# Side-chain swaps in a minibinder against a LigA-related protein

The target is the DNA ligase LigA-related protein from Heyndrickxia sporothermodurans.

Target sequence: MKSPDEIKTLIKRRRRQLTVHSFGYYRLNDNIIDDHTFDKWSNELVQLQQEYPELAKQVELHEYFESFDGSTGFDLPTHLPWVADVWYKLKRYMKEEV

Starting minibinder: ERRRRREELSEEERERRRRVLERAARLLLKFVEENGGGITWDDIEDLAYVMIYSYFPGVDDEDDIEAIARELLILFMRALRRR

All structures and binding effects here are computer predictions, not measurements.

## N35→T, Y49→Q, V50→M

Do these binder swaps compromise binding relative to the starting design?

Result: Yes, predicted binding falls sharply.

Originally, N35 hydrogen-bonds to target Y93, Y49 packs against and hydrogen-bonds to target R13, and V50 nestles against target I32, I33 and M94. The candidate has no reliable pose, so the damage can't be traced to one swap. The starting design remains the running best.

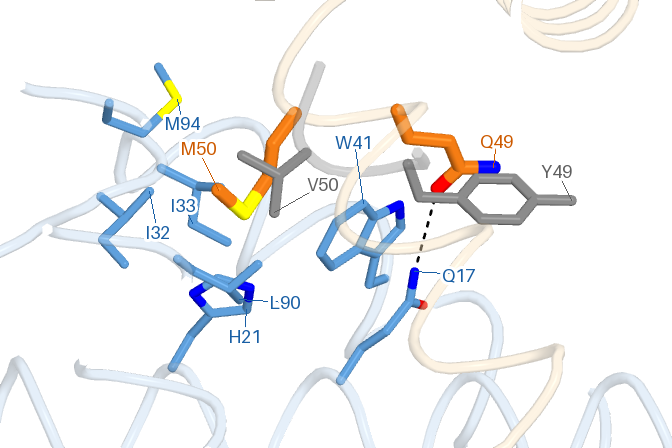
Binder V50→M and Y49→Q near target Q17, I32, I33 and M94, with old side chains gray, new ones orange and target residues blue. In every panel, a dashed line is a polar contact in that particular model; a bond that most other predictions lack is treated as absent in the text.

## F31→Y, D42→Q, D46→A

Is this candidate a gain, a loss or neutral for binding?

Result: A large predicted loss.

In the running best, F31 rests on target K89 and Y93, while D42 and D46 form salt bridges with target K12 and R16, respectively. Removing two acids facing a basic patch plausibly hurts, though no dependable pose emerges to check this.

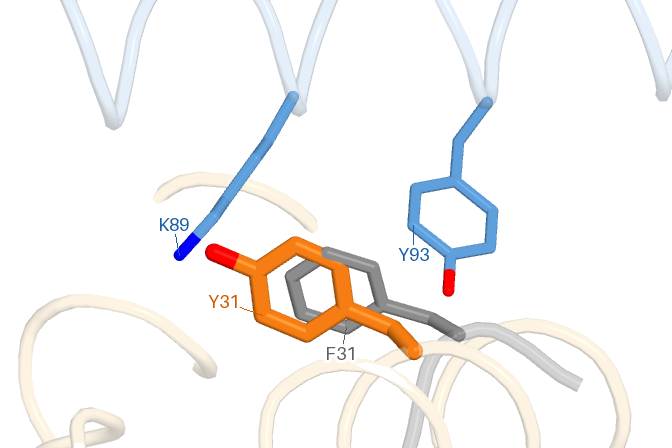
Binder F31→Y beside target K89 and Y93.

## F31→D, D42→W, D46→Y

Is the binder improved by these swaps?

Result: It appears not; modelled binding is much worse.

The same two salt-bridging acids give way to bulky rings, and a charge replaces the ring lying against target Y93. Any of these could matter, and the model again can't place the binder with confidence.

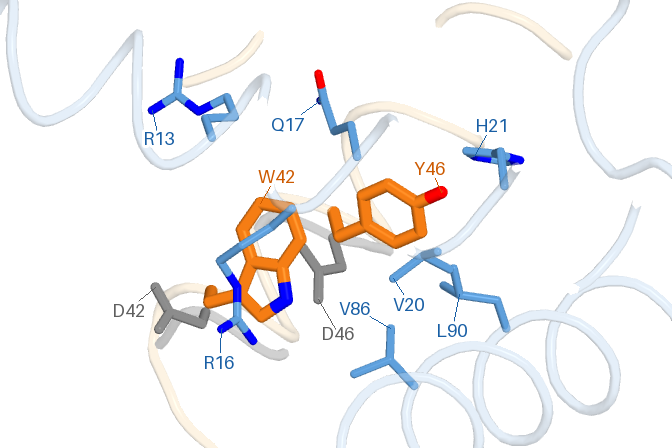
Binder D46→Y and D42→W near target R13, R16, V86 and L90.

## D43→E, S54→Q, Y55→R

Is this version a better binder than the running best?

Result: Yes, it's predicted to be the better binder.

The longer acid at 43 trades a salt bridge with target R16 for one with K89 and packs against V86, despite nearing the like-charged D85. Q54 settles against target M94, which serine only grazed. R55 gives up tyrosine's contact with target V98 but hydrogen-bonds to the M94 backbone. Extra reach may help, though no swap can be credited alone. All three carry forward into the new running best.

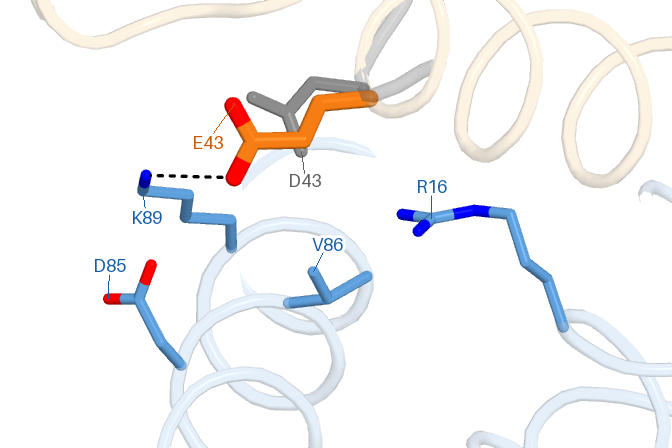
Binder D43→E among target R16, D85, V86 and K89.

## R23→K, L27→I, M51→L

What do these swaps do to affinity?

Result: Predicted affinity increases.

Position 23 exchanges a salt bridge with target E97 for packing against V98. I27 keeps leucine's target partners, Y93, E96 and V98, and L51 brushes target Y93 and M94 where methionine had no lasting contact. Binder K30 now leans on target E96, and Q54 hydrogen-bonds to the target's M94 backbone. A snugger fit around the target's C-terminal end may explain the gain. This candidate becomes the running best.

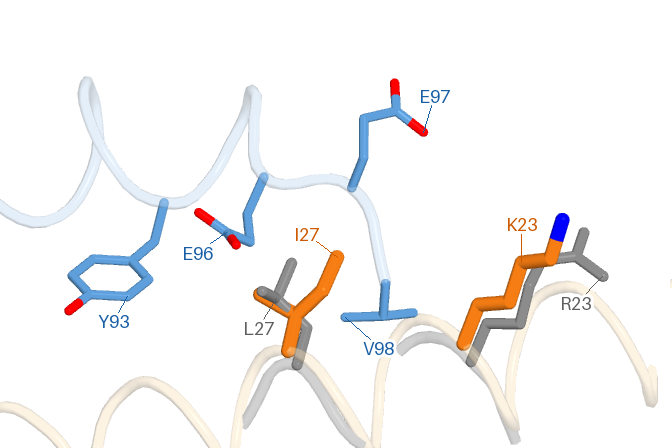
Binder L27→I and R23→K beside target Y93, E96, E97 and V98.

## D46→Y, E62→A, E66→K

Do these swaps compromise binding relative to the running best?

Result: Yes, severely, according to the prediction.

Y46 touches many target residues, including H21, I32, W41 and L90, but the binder shifts position. The swapped residues lose their salt bridges to the target: D46 with R16, E62 with R14 and K40, and E66 with R13. New packing apparently can't make up for stripping so much negative charge.

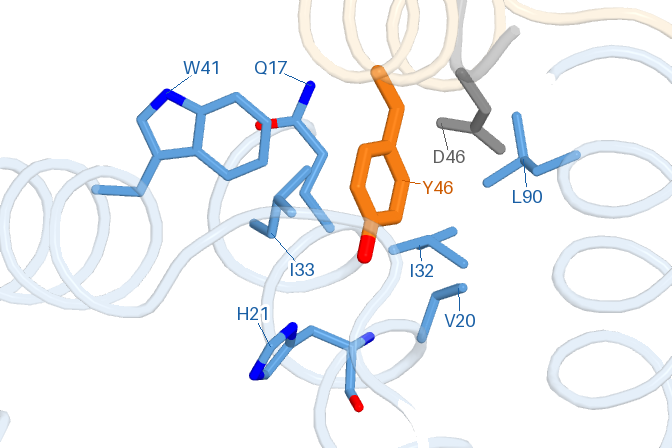
Binder D46→Y among target Q17, H21, I32, W41 and L90.

## E34→D, Y53→K, E66→V

Gain, loss or neutral for binding?

Result: Neutral, as modelled.

D34 loses the salt bridge to target R92 but still packs against and hydrogen-bonds to Y93. Like the tyrosine, K53 lies along target T37 and W41, with its hydrogen bond moving from W41 to T37. V66 drops the bridge to target R13. Those two bridges seem dispensable here, and the running best stays.

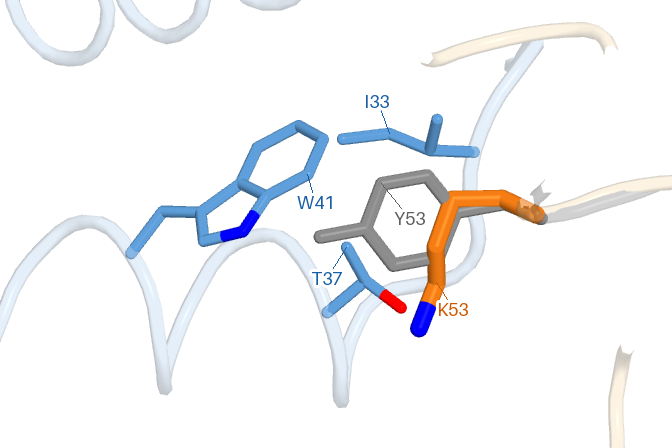
Binder Y53→K beside target I33, T37 and W41.

## Y49→E, R55→Q, D60→P

Is the binder improved by this trio?

Result: It appears not; predicted binding worsens greatly.

Y49 packed against target R13, and E49 looks attractive, bridging to R13 and R14 and hydrogen-bonding to Q17. But P60 abandons aspartate's hydrogen bonds to target H36 and K40 and its salt bridge with K40, while Q55 loses arginine's faint contacts. The lost loop anchor is a likely culprit, although burying a charge at 49 could also cost.

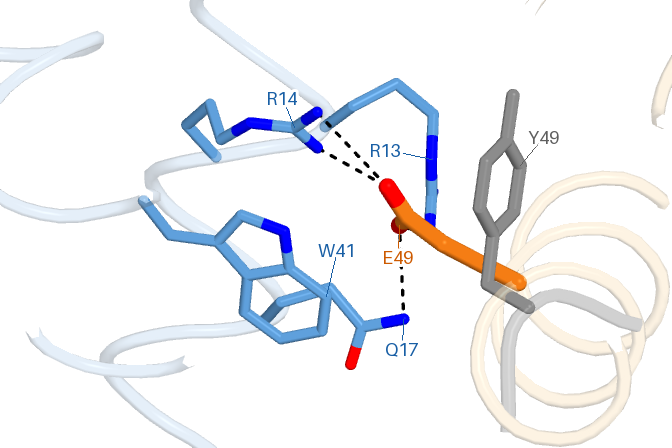
Binder Y49→E among target R13, R14, Q17 and W41.

## R26→A, L47→V, E62→F

Does this version bind better than the running best?

Result: No, they're predicted to be on par.

A26 still touches target V98, and V47 keeps target L90 while losing Y93. F62 replaces salt bridges to target R14 and K40 with packing against K40, W41 and E44, perhaps an even trade. The swaps are not kept.

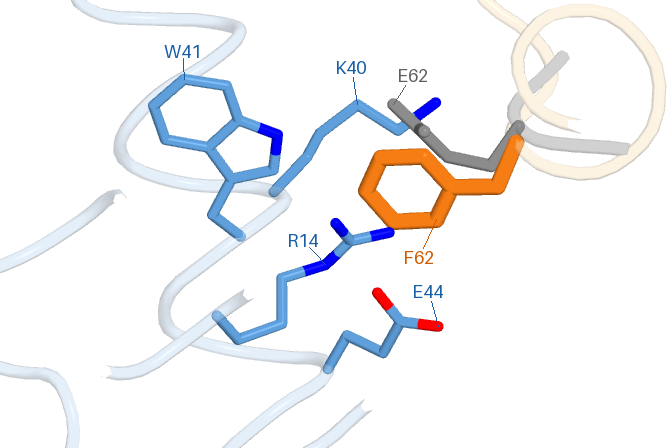
Binder E62→F among target R14, K40, W41 and E44.

## Y49→N, Q54→V, R55→K

How does affinity respond to these swaps?

Result: Computed affinity decreases.

N49 still meets target R13, with a smaller side chain. V54 stays against target M94 but has no polar tip to hydrogen-bond with its backbone. K55 moves from grazing target M94 and E96 to touching V98. The missing ring or hydrogen bond may account for the drop.

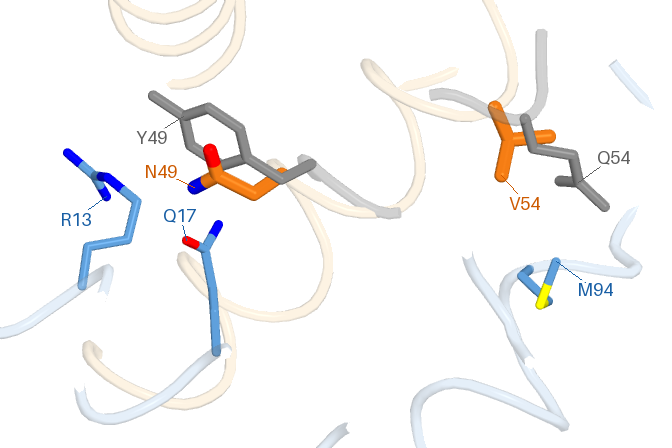
Binder Y49→N and Q54→V near target R13, Q17 and M94.

## R26→W, E34→M, D46→K

Do these swaps compromise binding?

Result: Yes, the predicted loss is large.

No trustworthy pose is found. W26 adds bulk where arginine touched target V98, and M34 can't reproduce glutamate's polar bonds to target R92 and Y93. K46 puts a positive charge where an acid paired with target R16, making repulsion a reasonable suspicion.

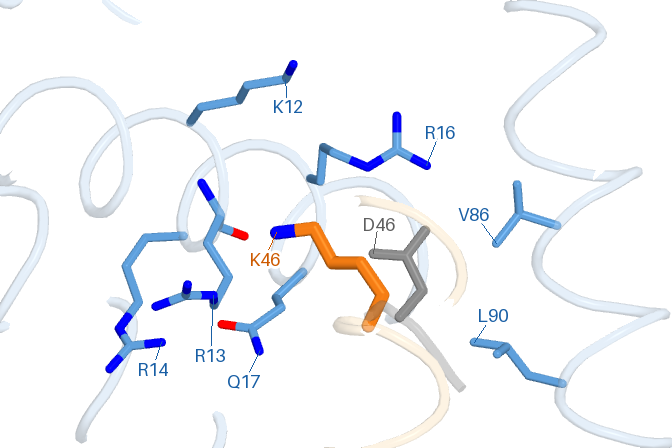
Binder D46→K, laid onto the running best's pose, near target R13, R16, V86 and L90.

## E34→D, Q54→H, D60→E

Should this candidate be labelled gain, loss or neutral?

Result: Neutral in predicted binding.

D34 again lets go of target R92 and holds Y93. H54 remains against target M94, shifting its backbone hydrogen bond to target I32. E60 reproduces aspartate's bonds to target H36 and K40, suggesting that either acid fits. The running best is unchanged.

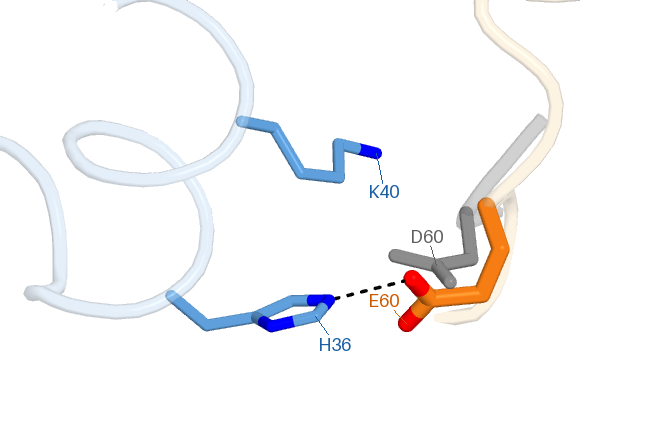
Binder D60→E beside target H36 and K40.

## I27→E, Y49→F, L51→A

Do these swaps improve the binder?

Result: It appears not; modelled binding weakens.

I27 was packed against target Y93, E96 and V98, whereas E27 only skims E97, and the pose moves. F49 keeps target R13, and A51 now sits against target Y93. An acid beside the target's acidic tail is the likeliest problem, particularly as binder R26 and K30 also lose their contacts there.

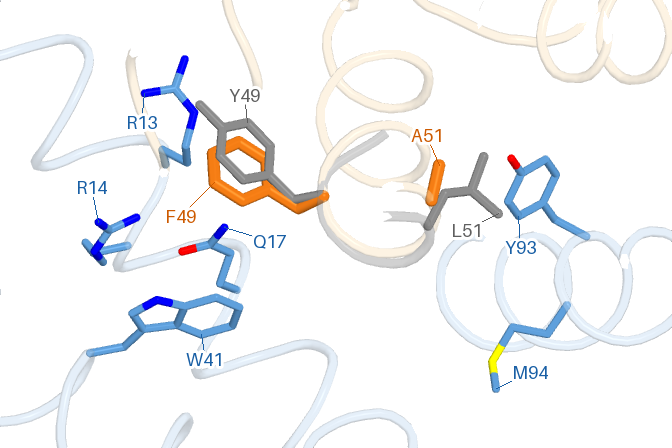
Binder Y49→F and L51→A near target R13, W41, Y93 and M94.

## F31→E, E45→V, E62→F

Is this a better binder than the running best?

Result: No, it's predicted to be far poorer.

E31 gains a salt bridge with target R92 and a hydrogen bond to Y93, but loses phenylalanine's packing against K89. V45 touches target R13 without the former salt bridge. F62 again replaces salt bridges with packing, here on target R14 and E44. Since E62→F was tolerated earlier, suspicion falls on the other two swaps.

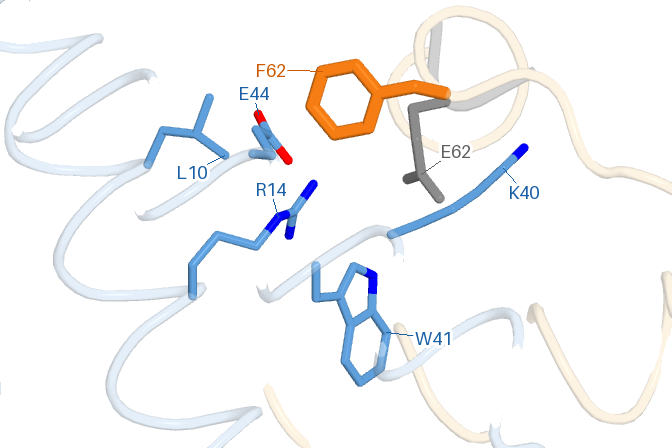
Binder E62→F near target R14, K40, W41 and E44.

## K30→H, E34→Y, R55→L

What is the effect on affinity?

Result: Predicted affinity drops steeply.

H30 leaves its salt bridge with target E96 to hydrogen-bond with Y93. Y34 merely rests on target R92, losing the acid's bonds to R92 and Y93, and binder N35 loses its Y93 hydrogen bond too. L55 makes no stable contact. Disturbing the polar network around target Y93 probably contributes.

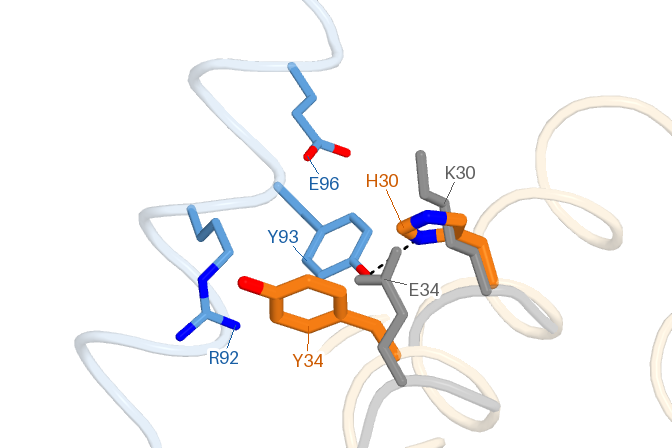
Binder E34→Y and K30→H beside target R92, Y93 and E96.

## F31→M, E34→D, R55→H

Is binding compromised relative to the running best?

Result: No, the candidate is predicted to match it.

M31 loses target K89 but keeps a nonpolar surface against Y93, and D34 retains its Y93 hydrogen bond without the R92 bridge. H55 gives up arginine's light contacts. Holding target Y93 from both 31 and 34 seems to suffice. The running best stands.

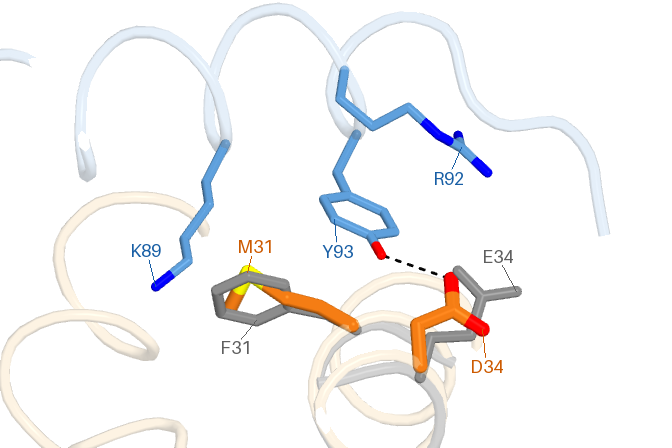
Binder E34→D and F31→M beside target K89, R92 and Y93.

## R26→N, D46→L, L51→V

Is this a gain, a loss or neutral?

Result: A large loss in computed binding.

L46 packs against target R16, Q17 and L90 but can't form aspartate's salt bridge. N26 loses target V98, and V51 loses leucine's slight touch on target Y93 and M94. As in every candidate that changes D46, the lost acid is a suspect, though it is never tested alone.

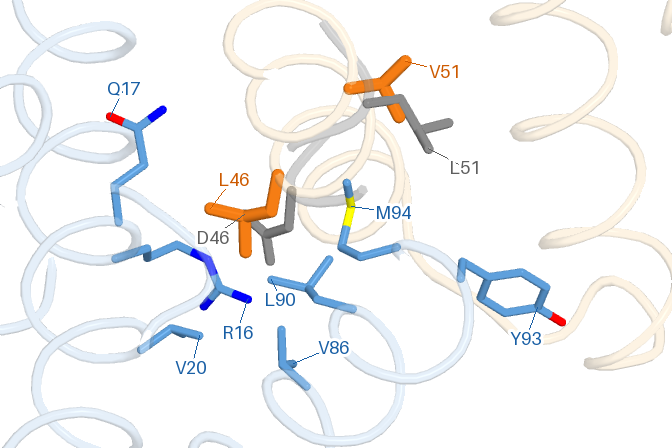
Binder D46→L and L51→V near target R16, Q17, L90 and M94.

## D42→W, Y53→F, Q54→D

Is the binder improved by these swaps?

Result: It appears not; predicted binding is about the same.

W42 gives up the salt bridge to target K12 and spreads across T9, K12, R13 and R16. F53 loses its hydrogen bond to target W41 but packs against I33, T37 and W41. D54 leaves target M94 for a salt bridge with K95. Tolerance of W42 suggests that the earlier losses involving 42 owed more to the swaps at 31 or 46.

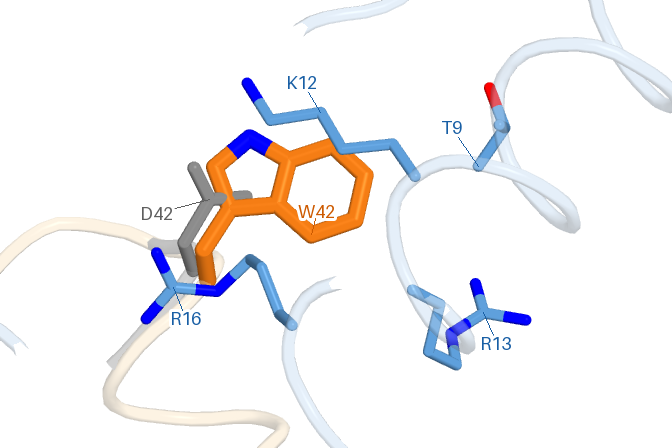
Binder D42→W against target T9, K12, R13 and R16.

## What this target wants

The best design overall carries R23→K, L27→I, D43→E, M51→L, S54→Q and Y55→R. It is predicted to bind far better than the start, with a confidently modelled interface.

Final sequence: ERRRRREELSEEERERRRRVLEKAARILLKFVEENGGGITWDEIEDLAYVLIYQRFPGVDDEDDIEAIARELLILFMRALRRR

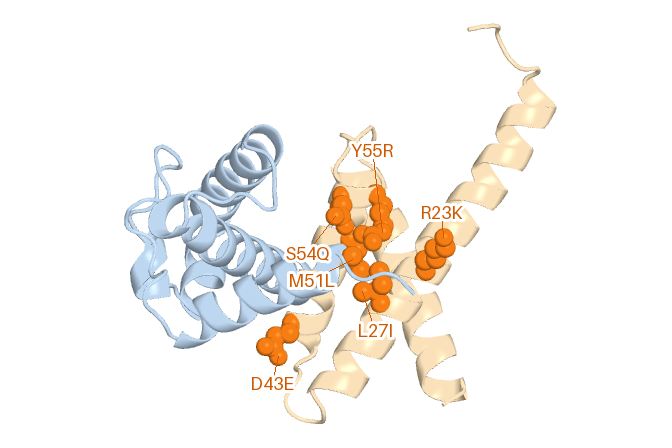
The final complex, with the target pale blue, the binder pale orange and side chains that differ from the start as orange spheres.

Because swaps always came in threes, the lessons for single positions are inferences. The predictions favor acids facing the target's basic residues: above all binder D46 against target R16, along with E45 against R13 and either acid at 60 against H36 and K40.

Around target Y93, they favor nonpolar side chains at binder 27 (isoleucine) and 31 (phenylalanine or methionine), plus either acid at 34. Binder L47 and V50 cover target L90, and glutamine, histidine or aspartate suits 54, near target M94 and K95. Tyrosine is the safest choice at 49, since every candidate replacing it fares worse. Binder positions 42, 53, 62 and 66 look more forgiving.

The predictions argue against removing the acid at 34 or 46, putting an acid at 27 or 31, or placing proline at 60. Extra contacts are no guarantee of better predicted binding, especially when they come at the expense of these anchors.